# Design review of a nanobody against an Enterococcus bacteriocin immunity protein

The target, a bacteriocin immunity protein from Enterococcus: MEDKKEKLFDLIANAYNSKSYNNVEVKEGFLQDAKKIREDKPYPEIIISVYKHLSKLKAEERININEIKYLMEFIKEDYTKLSAKELRKYDIGHGAMSMPYIF

The starting nanobody, numbered sequentially along its chain: QVQLVESGGGLVQAGGSLRLSCTASGYDYKQTIAAWYRQAPGKERELVAAISSSGNAMYADSVKGRFTISRDNTKNTVSLQMDSLKPEDTAVYYCNAGFLNLRSGESRDFWGQGTQVTVSS

The two are predicted to dock like this:
């Protein structure tokens, strides 16, 4: 579990620091996702929050920016394994029905 | 057992610099992600900077370009170089680090005791 959180932190940091897009809201969101990792929040909560921020990017950004693609690829399996109960429990803000499927 | 020892806080005039250090001791643990937080009176504790074991760093927007987090793998030390300090940087600064026990696989987070940084105008 700790190894996954450290790798996720690196991928979030790469996405945050990327010069290939300039979405301030999403970058601030990634910083808050890194904060959740350091505060040892439950892993499902973290990947749901990362998914939320990724879903706010343009589709071409998710397709064309390597740092974003690598982050998406990393969380894909774990996110798709989440139960409906976990999604409801950790969905802070707008619900999953308002976010597109991005994988 | 892991101990985090913080140093480098103090009083400095606006525009000045300070360097905080946080040194970990313990021989059965691998240090993972490390961070500096700060808390001013009456405010929530906020993340200032974080760095992975591989050296990849993130910064709060309020300090980006002025603060630099770094780590020294040979000394188990994480440092925060604070340049161009402003009165609003006044806070207690806390070192926070995750550690993986290589024998049990158990991970734990540790916090330093905090060091006061005061920036006068």

All structures described here, and every gain, loss or tie in binding, were computed rather than measured.

## 1. I33K and Y59F

With I33K in CDR1 and Y59F in CDR2, the predicted affinity of the binder for the target fell. Binder I33 had rested against target E6, F9 and R38, and binder Y59 had made a backbone hydrogen bond to target Y16. The mutant could not be placed reliably on the target.

Phenylalanine keeps the same backbone, so a lysine close to the positive target R38 was the likelier problem, although neither replacement was tried alone. The starting design remained the template, the best design so far and the basis of the next mutant.

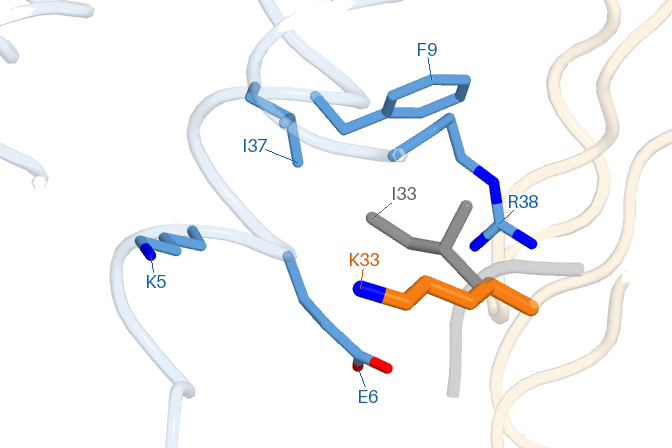
I33K beside target E6, F9 and R38, with the old side chain in gray, the new one in orange and target residues in blue. Dashes in these pictures mark polar contacts in a single prediction; the text goes by what most predictions agree on, which may be fewer bonds.

## 2. L100R

For the binder carrying L100R in CDR3, association with the target was predicted to be more favorable than for the template. The leucine had made no lasting contact, whereas the arginine formed salt bridges with target D3 and E6. Its long, positive side chain apparently put an idle position to work against this acidic stretch of helix. L100R was carried forward.

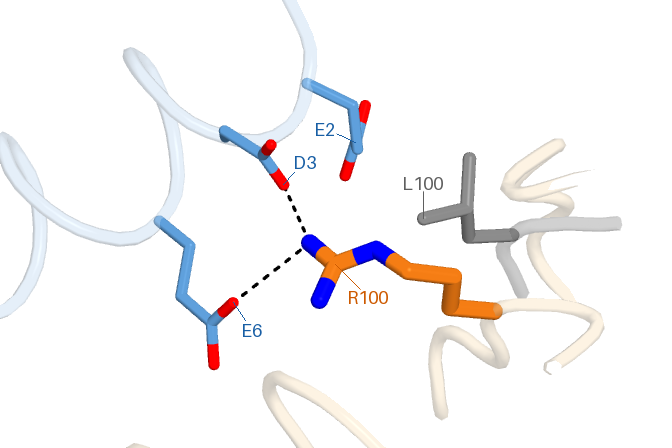
L100R with target E2, D3 and E6.

## 3. S52R

The S52R mutant, altered in CDR2, was predicted to bind far less tightly than the template. Binder S52 had lain against target F9 and hydrogen-bonded to target D10, and with arginine no dependable binding arrangement emerged. A nearby aspartate might seem to invite a positive charge, but the site probably lacked room for so long a side chain.

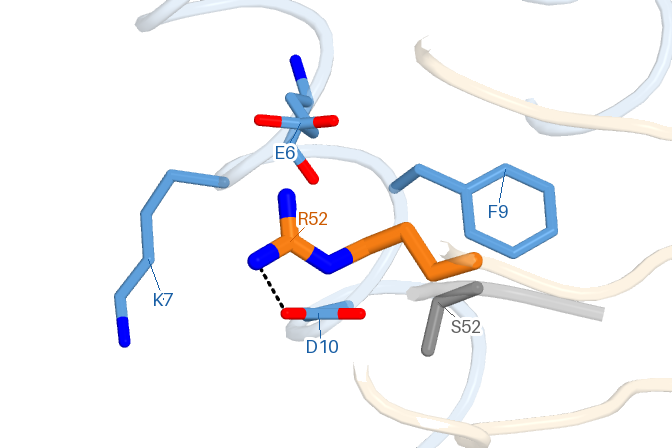
S52R with target E6, K7, F9 and D10.

## 4. I33M

With I33M, the binder was expected to grip the target about as well as the template did. Methionine kept the isoleucine's contacts with target E6, F9 and R38 and also reached target I37. The added hydrophobic contact brought no clear benefit, perhaps because it was offset by the cost of ordering a more flexible side chain. The template kept I33.

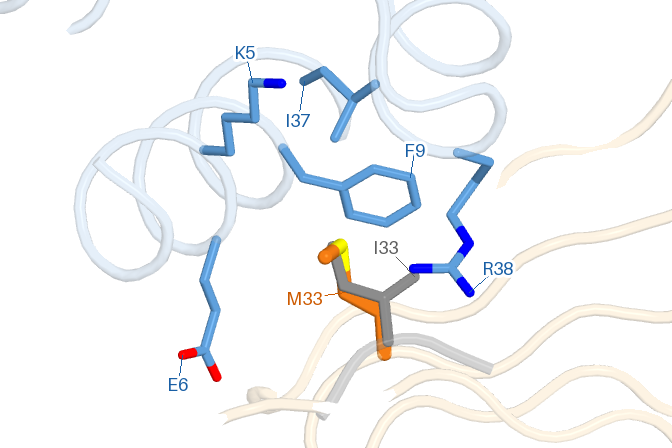
I33M with target E6, F9, I37 and R38.

## 5. N56D

When N56D was introduced in CDR2, the modelled complex was weaker. Binder N56 had touched target A13 and hydrogen-bonded to target N14 and the backbone of target D10. The mutant's position on the target was uncertain. Aspartate has nearly the shape of asparagine, but its side chain cannot donate a hydrogen bond and would bring negative charge near target D10. Either difference could explain the loss.

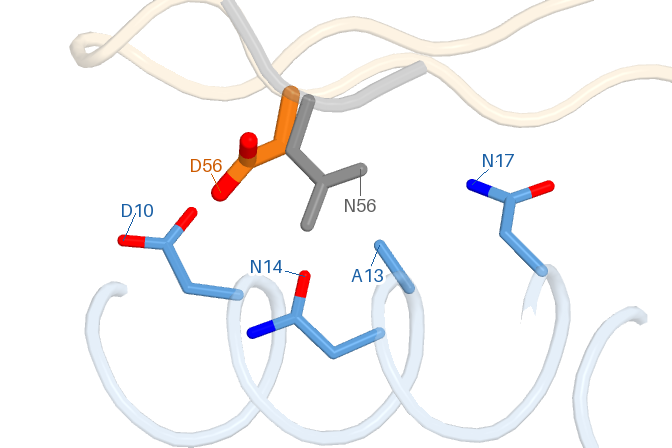
N56D with target D10, A13, N14 and N17.

## 6. M58W and S107N

The mutant with M58W in CDR2 and S107N in CDR3 was predicted to bind the target far worse. Binder M58 had nestled among target I12, A13, Y16, L31 and A34, while binder S107 had touched target E2. No trustworthy model of the new complex was obtained. Tryptophan may have been too bulky for the hydrophobic patch, though its effect could not be separated from that of S107N.

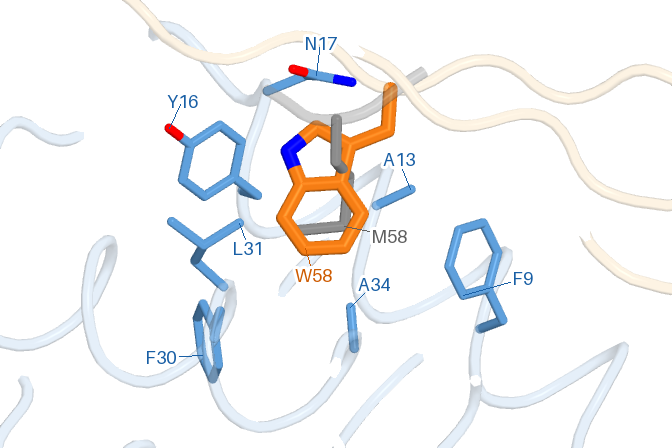
M58W with target F9, A13, Y16, L31 and A34.

## 7. S53R and D109I

With S53R in CDR2 and D109I in CDR3, the computed affinity rose. Binder S53 had hydrogen-bonded to target E6, but the arginine found no stable partner. Binder D109 gave up a salt bridge with target R38, and the isoleucine lay against target R38 and D40. Binder I33 also gained a backbone hydrogen bond to target R38.

Removing a negative charge near target D40 and adding nonpolar contact may have outweighed the lost polar bonds, but neither replacement could be credited alone. Both joined L100R in the template.

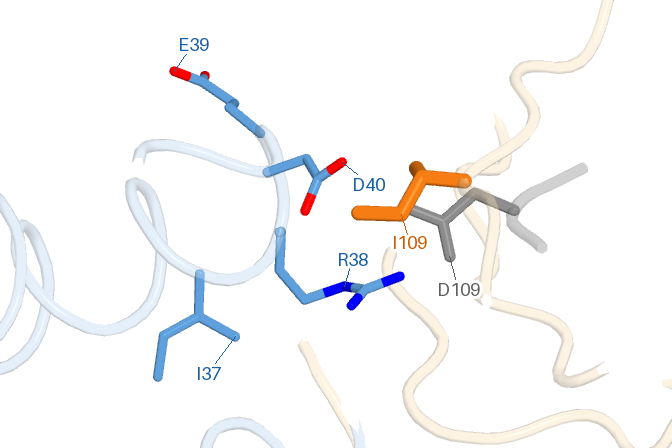
D109I with target I37, R38, E39 and D40.

## 8. I33S

For the binder carrying I33S, predicted association was strongly favored over that of the template. Isoleucine had leaned on target E6, F9 and R38, with a backbone hydrogen bond to the last. Serine stayed against target F9 and R38, hydrogen-bonded to target E6 and R38, and made its backbone bond to target E6 instead.

Elsewhere, binder T32 and Y37 gained hydrogen bonds to target E6 and E39 respectively, and binder A35 met target R38. Binder N56 lost its bond to the target D10 backbone, and binder M58 and I109 drew away from target I12 and R38 respectively. The small hydroxyl side chain probably let CDR1 settle closer to its charged partners. I33S was carried forward.

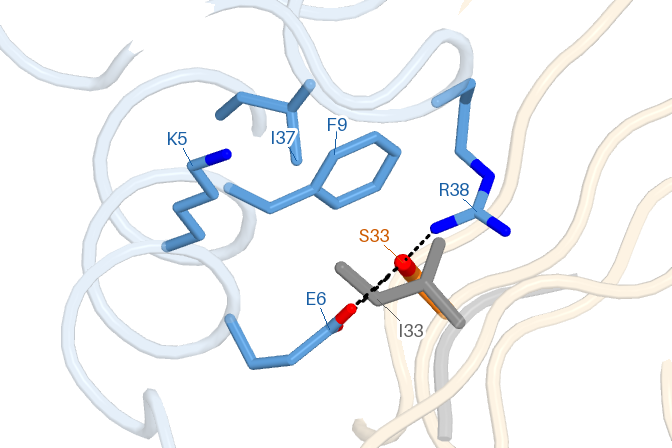
I33S with target E6, F9, I37 and R38.

## 9. S52T and M58N

The complex of the target with the S52T and M58N mutant was predicted to be much looser than the template's. Binder S52 had fitted against target F9 and D10, hydrogen-bonding to the latter, and binder M58 had covered target F9, A13, Y16, L31 and A34. The mutant had no well-defined placement. A polar amide on that hydrophobic surface was a plausible cause, though threonine's extra methyl group might also have interfered.

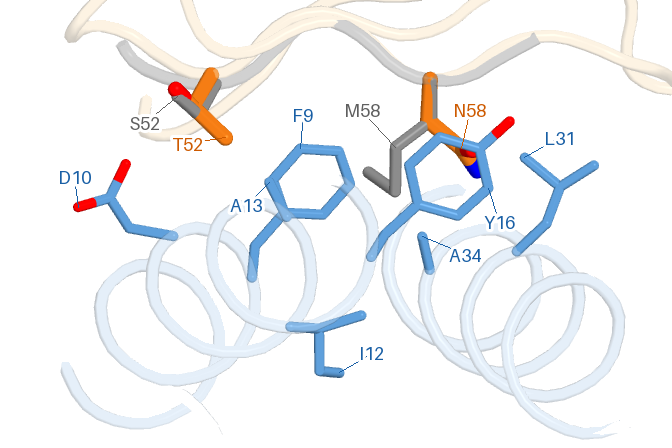
M58N and S52T, laid onto the earlier design's pose, with target F9, D10, A13, Y16, L31 and A34.

## 10. S33Q and A97N

With S33Q in CDR1 and A97N in CDR3, the binder's modelled grip on the target was far worse. Glutamine still contacted target F9 and R38 and reached the backbone of target K5, but it lacked the serine's hydrogen bonds to target E6. Binder position 97 only grazed target R38, before and after.

Binder T32 also lost its bond to target E6, and binder S52 its packing against target D10. A new backbone bond from binder N96 to target R38 and a regained salt bridge from binder R100 to target E6 did not compensate. Disrupted hydrogen bonding around target E6 seemed the likeliest cause, although A97N may have contributed.

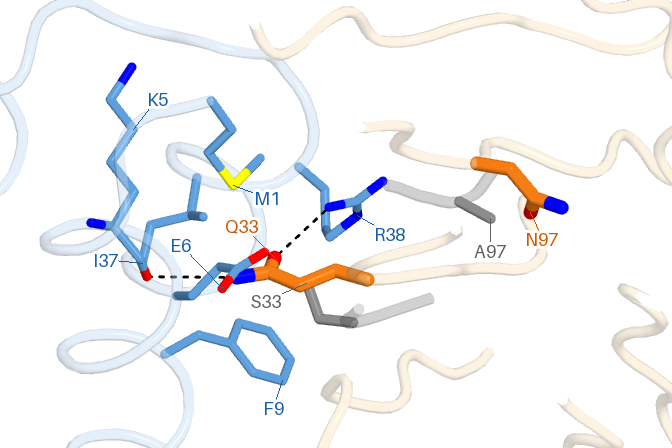
S33Q and A97N with target K5, E6, F9 and R38.

## 11. S52Y

When S52Y was introduced, the predicted complex was much weaker. The serine's close fit against target F9 and D10 gave way to a model too uncertain to interpret. Tyrosine also has a hydroxyl, but at the far end of a large ring, where it was unlikely to reproduce the hydrogen bond to target D10.

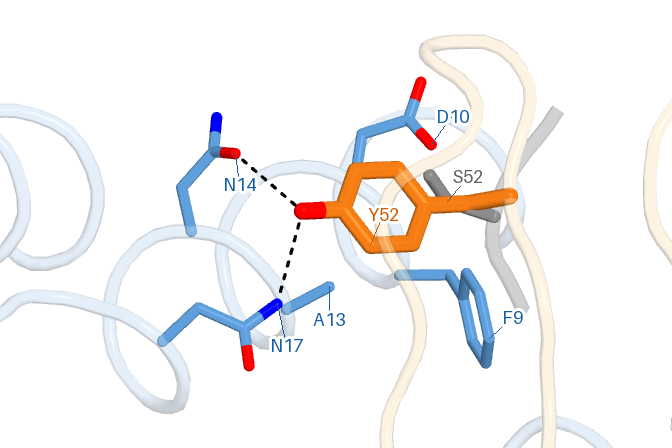
S52Y with target F9, D10, A13 and N14.

## 12. M58N

The M58N mutant was computed to bind the target far worse. Methionine had spanned target F9, A13, Y16, L31 and A34, whereas asparagine yielded no convincing complex, presumably being too short and polar for that patch. This replacement was thus enough by itself to cause a large loss, leaving the effect of S52T in mutant 9 unknown.

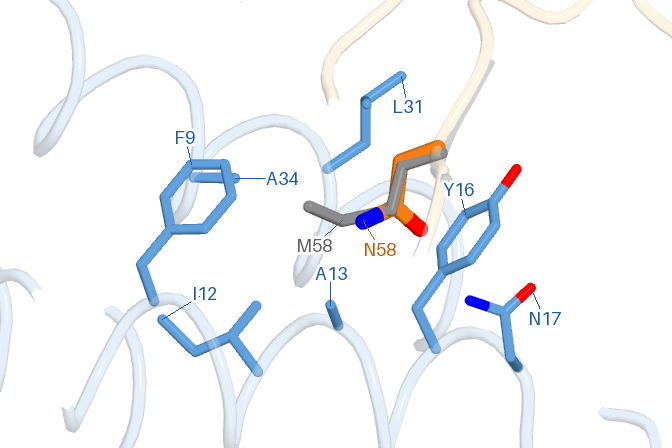
M58N, laid onto the earlier design's pose, with target F9, A13, Y16, L31 and A34.

## 13. E106F

With E106F in CDR3, predicted affinity stayed about where it was. The glutamate had no persistent partner, and phenylalanine merely brushed target M1 and E2. Binder N56 and I109 recovered contacts with target A13 and R38 respectively, without evident benefit. The ring probably buried too little surface at the target's N-terminus to matter, and the replacement was not kept.

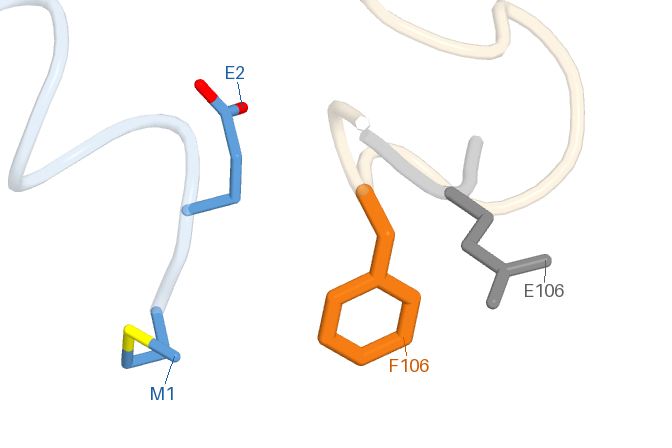
E106F with target M1 and E2.

## 14. N96W and I109W

For the binder carrying N96W and I109W, both in CDR3, computed association was heavily disfavored relative to the template. Binder N96 had lain along target R38 and hydrogen-bonded to it, and binder I109 had touched target D40. The mutant found no reliable seat on the target. Two bulky rings may have crowded the space around target R38, but their separate effects were not established.

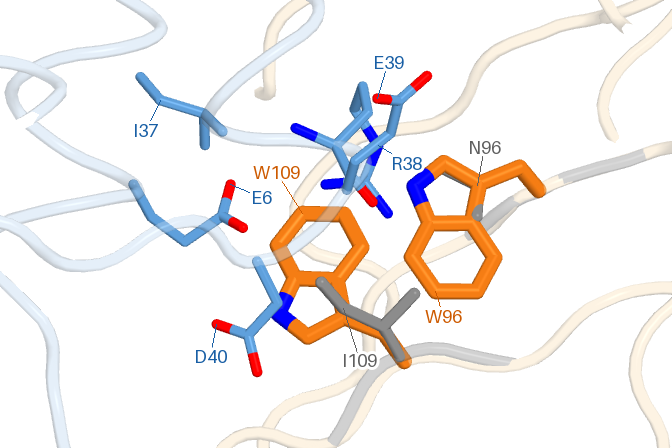
I109W and N96W, laid onto the earlier design's pose, with target I37, R38, E39 and D40.

## 15. S33R

The S33R mutant was expected to bind much less tightly than the template. The serine had linked target E6 and R38 through hydrogen bonds, and no credible arrangement was found with arginine. Although arginine could in principle pair with target E6, it probably crowded the site and repelled target R38, as the lysine in mutant 1 may have done.

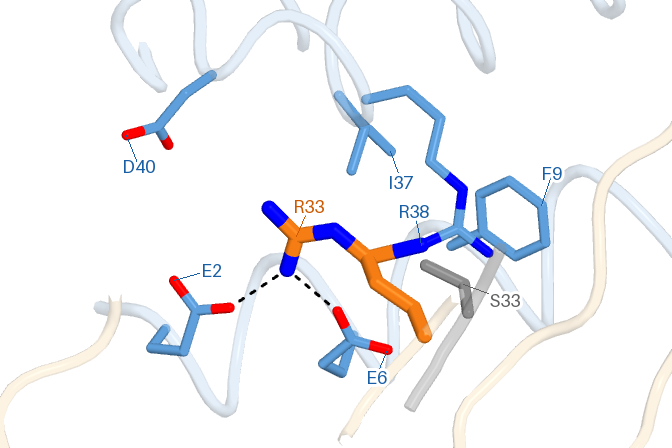
S33R with target E6, F9, I37 and R38.

## 16. A35I and M58F

With A35I in CDR1 and M58F in CDR2, the binder was predicted to grip the target far worse. Isoleucine touched target R38 as alanine had, and phenylalanine kept the methionine's partners while adding target I12. Binder R53 and K64 came to rest against target E6 and Y16 respectively. However, binder Y37 lost contact with target R38 and E39, including its hydrogen bond to the latter.

One or both larger side chains may have propped the binder's framework away from the target. Preserved contacts at the replaced positions were therefore a poor guide to the whole interface.

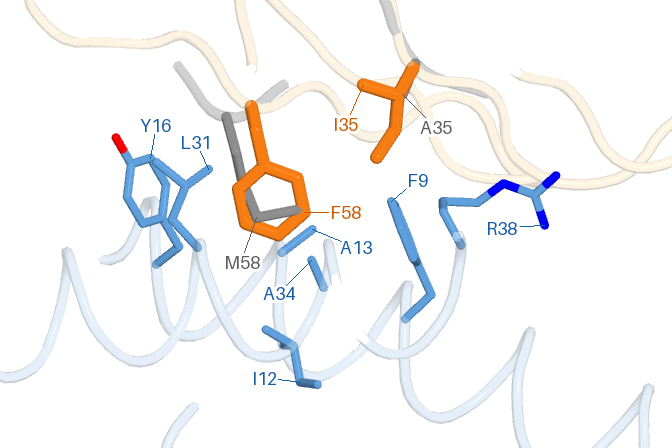
M58F and A35I with target F9, I12, Y16, L31, A34 and R38.

## 17. G105R

When G105R was introduced in CDR3, the predicted strength of the complex was essentially no different. Neither glycine nor arginine engaged the target consistently. Unlike binder R100, this arginine found no acidic partner, which suggested that added positive charge alone was not enough. The template kept G105.

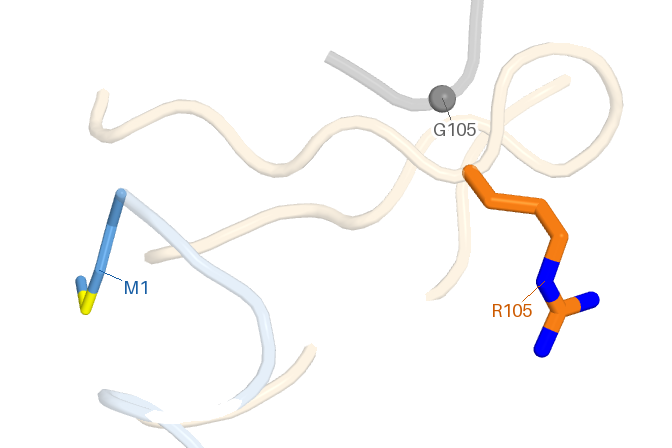
G105R with target M1.

## 18. S52R

The S52R mutant, this time made from the template containing I33S, S53R and D109I, was again predicted to bind far worse. The serine's contacts with target F9 and D10 were replaced by no clear binding mode. As in mutant 3, arginine appeared too large, and the intervening replacements had not made it acceptable.

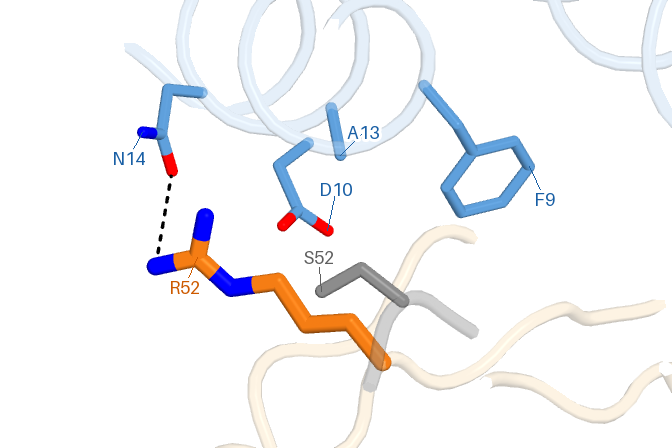
S52R with target F9, D10, A13 and N14.

## 19. S52H

With S52H, the modelled affinity fell. Histidine stayed against target F9 and D10 but exchanged the serine's hydrogen bond to target D10 for one to the backbone of target E6. Binder S33 lost its backbone bond to target E6 and its contact with target F9.

Meanwhile, binder N56, M58 and I109 regained the contacts they had given up in mutant 8. This pattern suggested that the ring partly undid the fit achieved with I33S. The template kept S52.

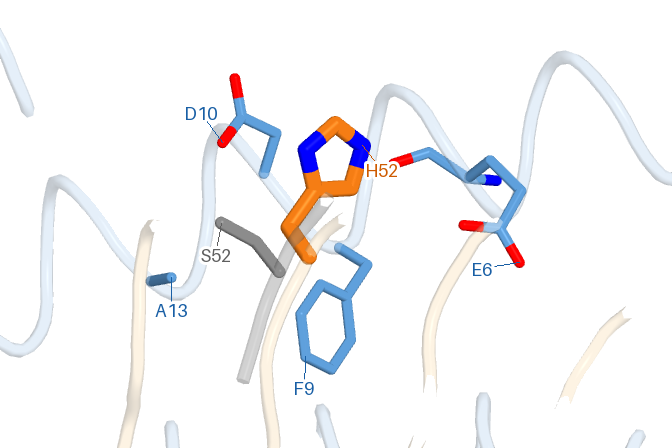
S52H with target E6, F9, D10 and A13.

## The best design and what the target wants

The best design was mutant 8, which carried I33S, S53R, L100R and D109I. It was predicted to bind far better than the starting nanobody, and its interface was modelled with confidence.

Its sequence: QVQLVESGGGLVQAGGSLRLSCTASGYDYKQTSAAWYRQAPGKERELVAAISRSGNAMYADSVKGRFTISRDNTKNTVSLQMDSLKPEDTAVYYCNAGFRNLRSGESRIFWGQGTQVTVSS

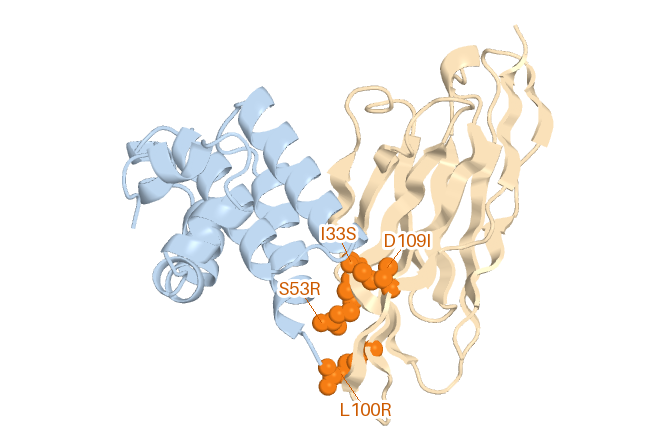
The whole final complex, with the target in pale blue, the binder in pale orange and the side chains that differ from the start as orange spheres.

The predictions favored small hydroxyl side chains near target F9: serine at binder position 33, bonding to target E6 and R38, and serine at binder position 52, bonding to target D10. The hydrophobic patch around target A13, Y16, L31 and A34 was best served by flexible methionine at binder position 58. Binder position 56 favored a neutral amide over an acid, facing target N14.

In CDR3, the predictions favored arginine at position 100, which in the final model paired with target D3. Binder I109, beside target D40, was supported only as a pair with R53. Binder T32, Y37, S54 and N96 supplied further hydrogen bonds to target E6, E39, D10 and R38 respectively, and seemed worth preserving, though none was varied alone.

The clearest things to avoid in the binder were large side chains at position 52, arginine at 33, aspartate at 56 and asparagine at 58. Aromatic rings at 58 and extra bulk at 35, 96 and 109 also accompanied predicted losses, but only in double mutants. Replacements at 105 and 106, which scarcely reached the target, offered no predicted gain.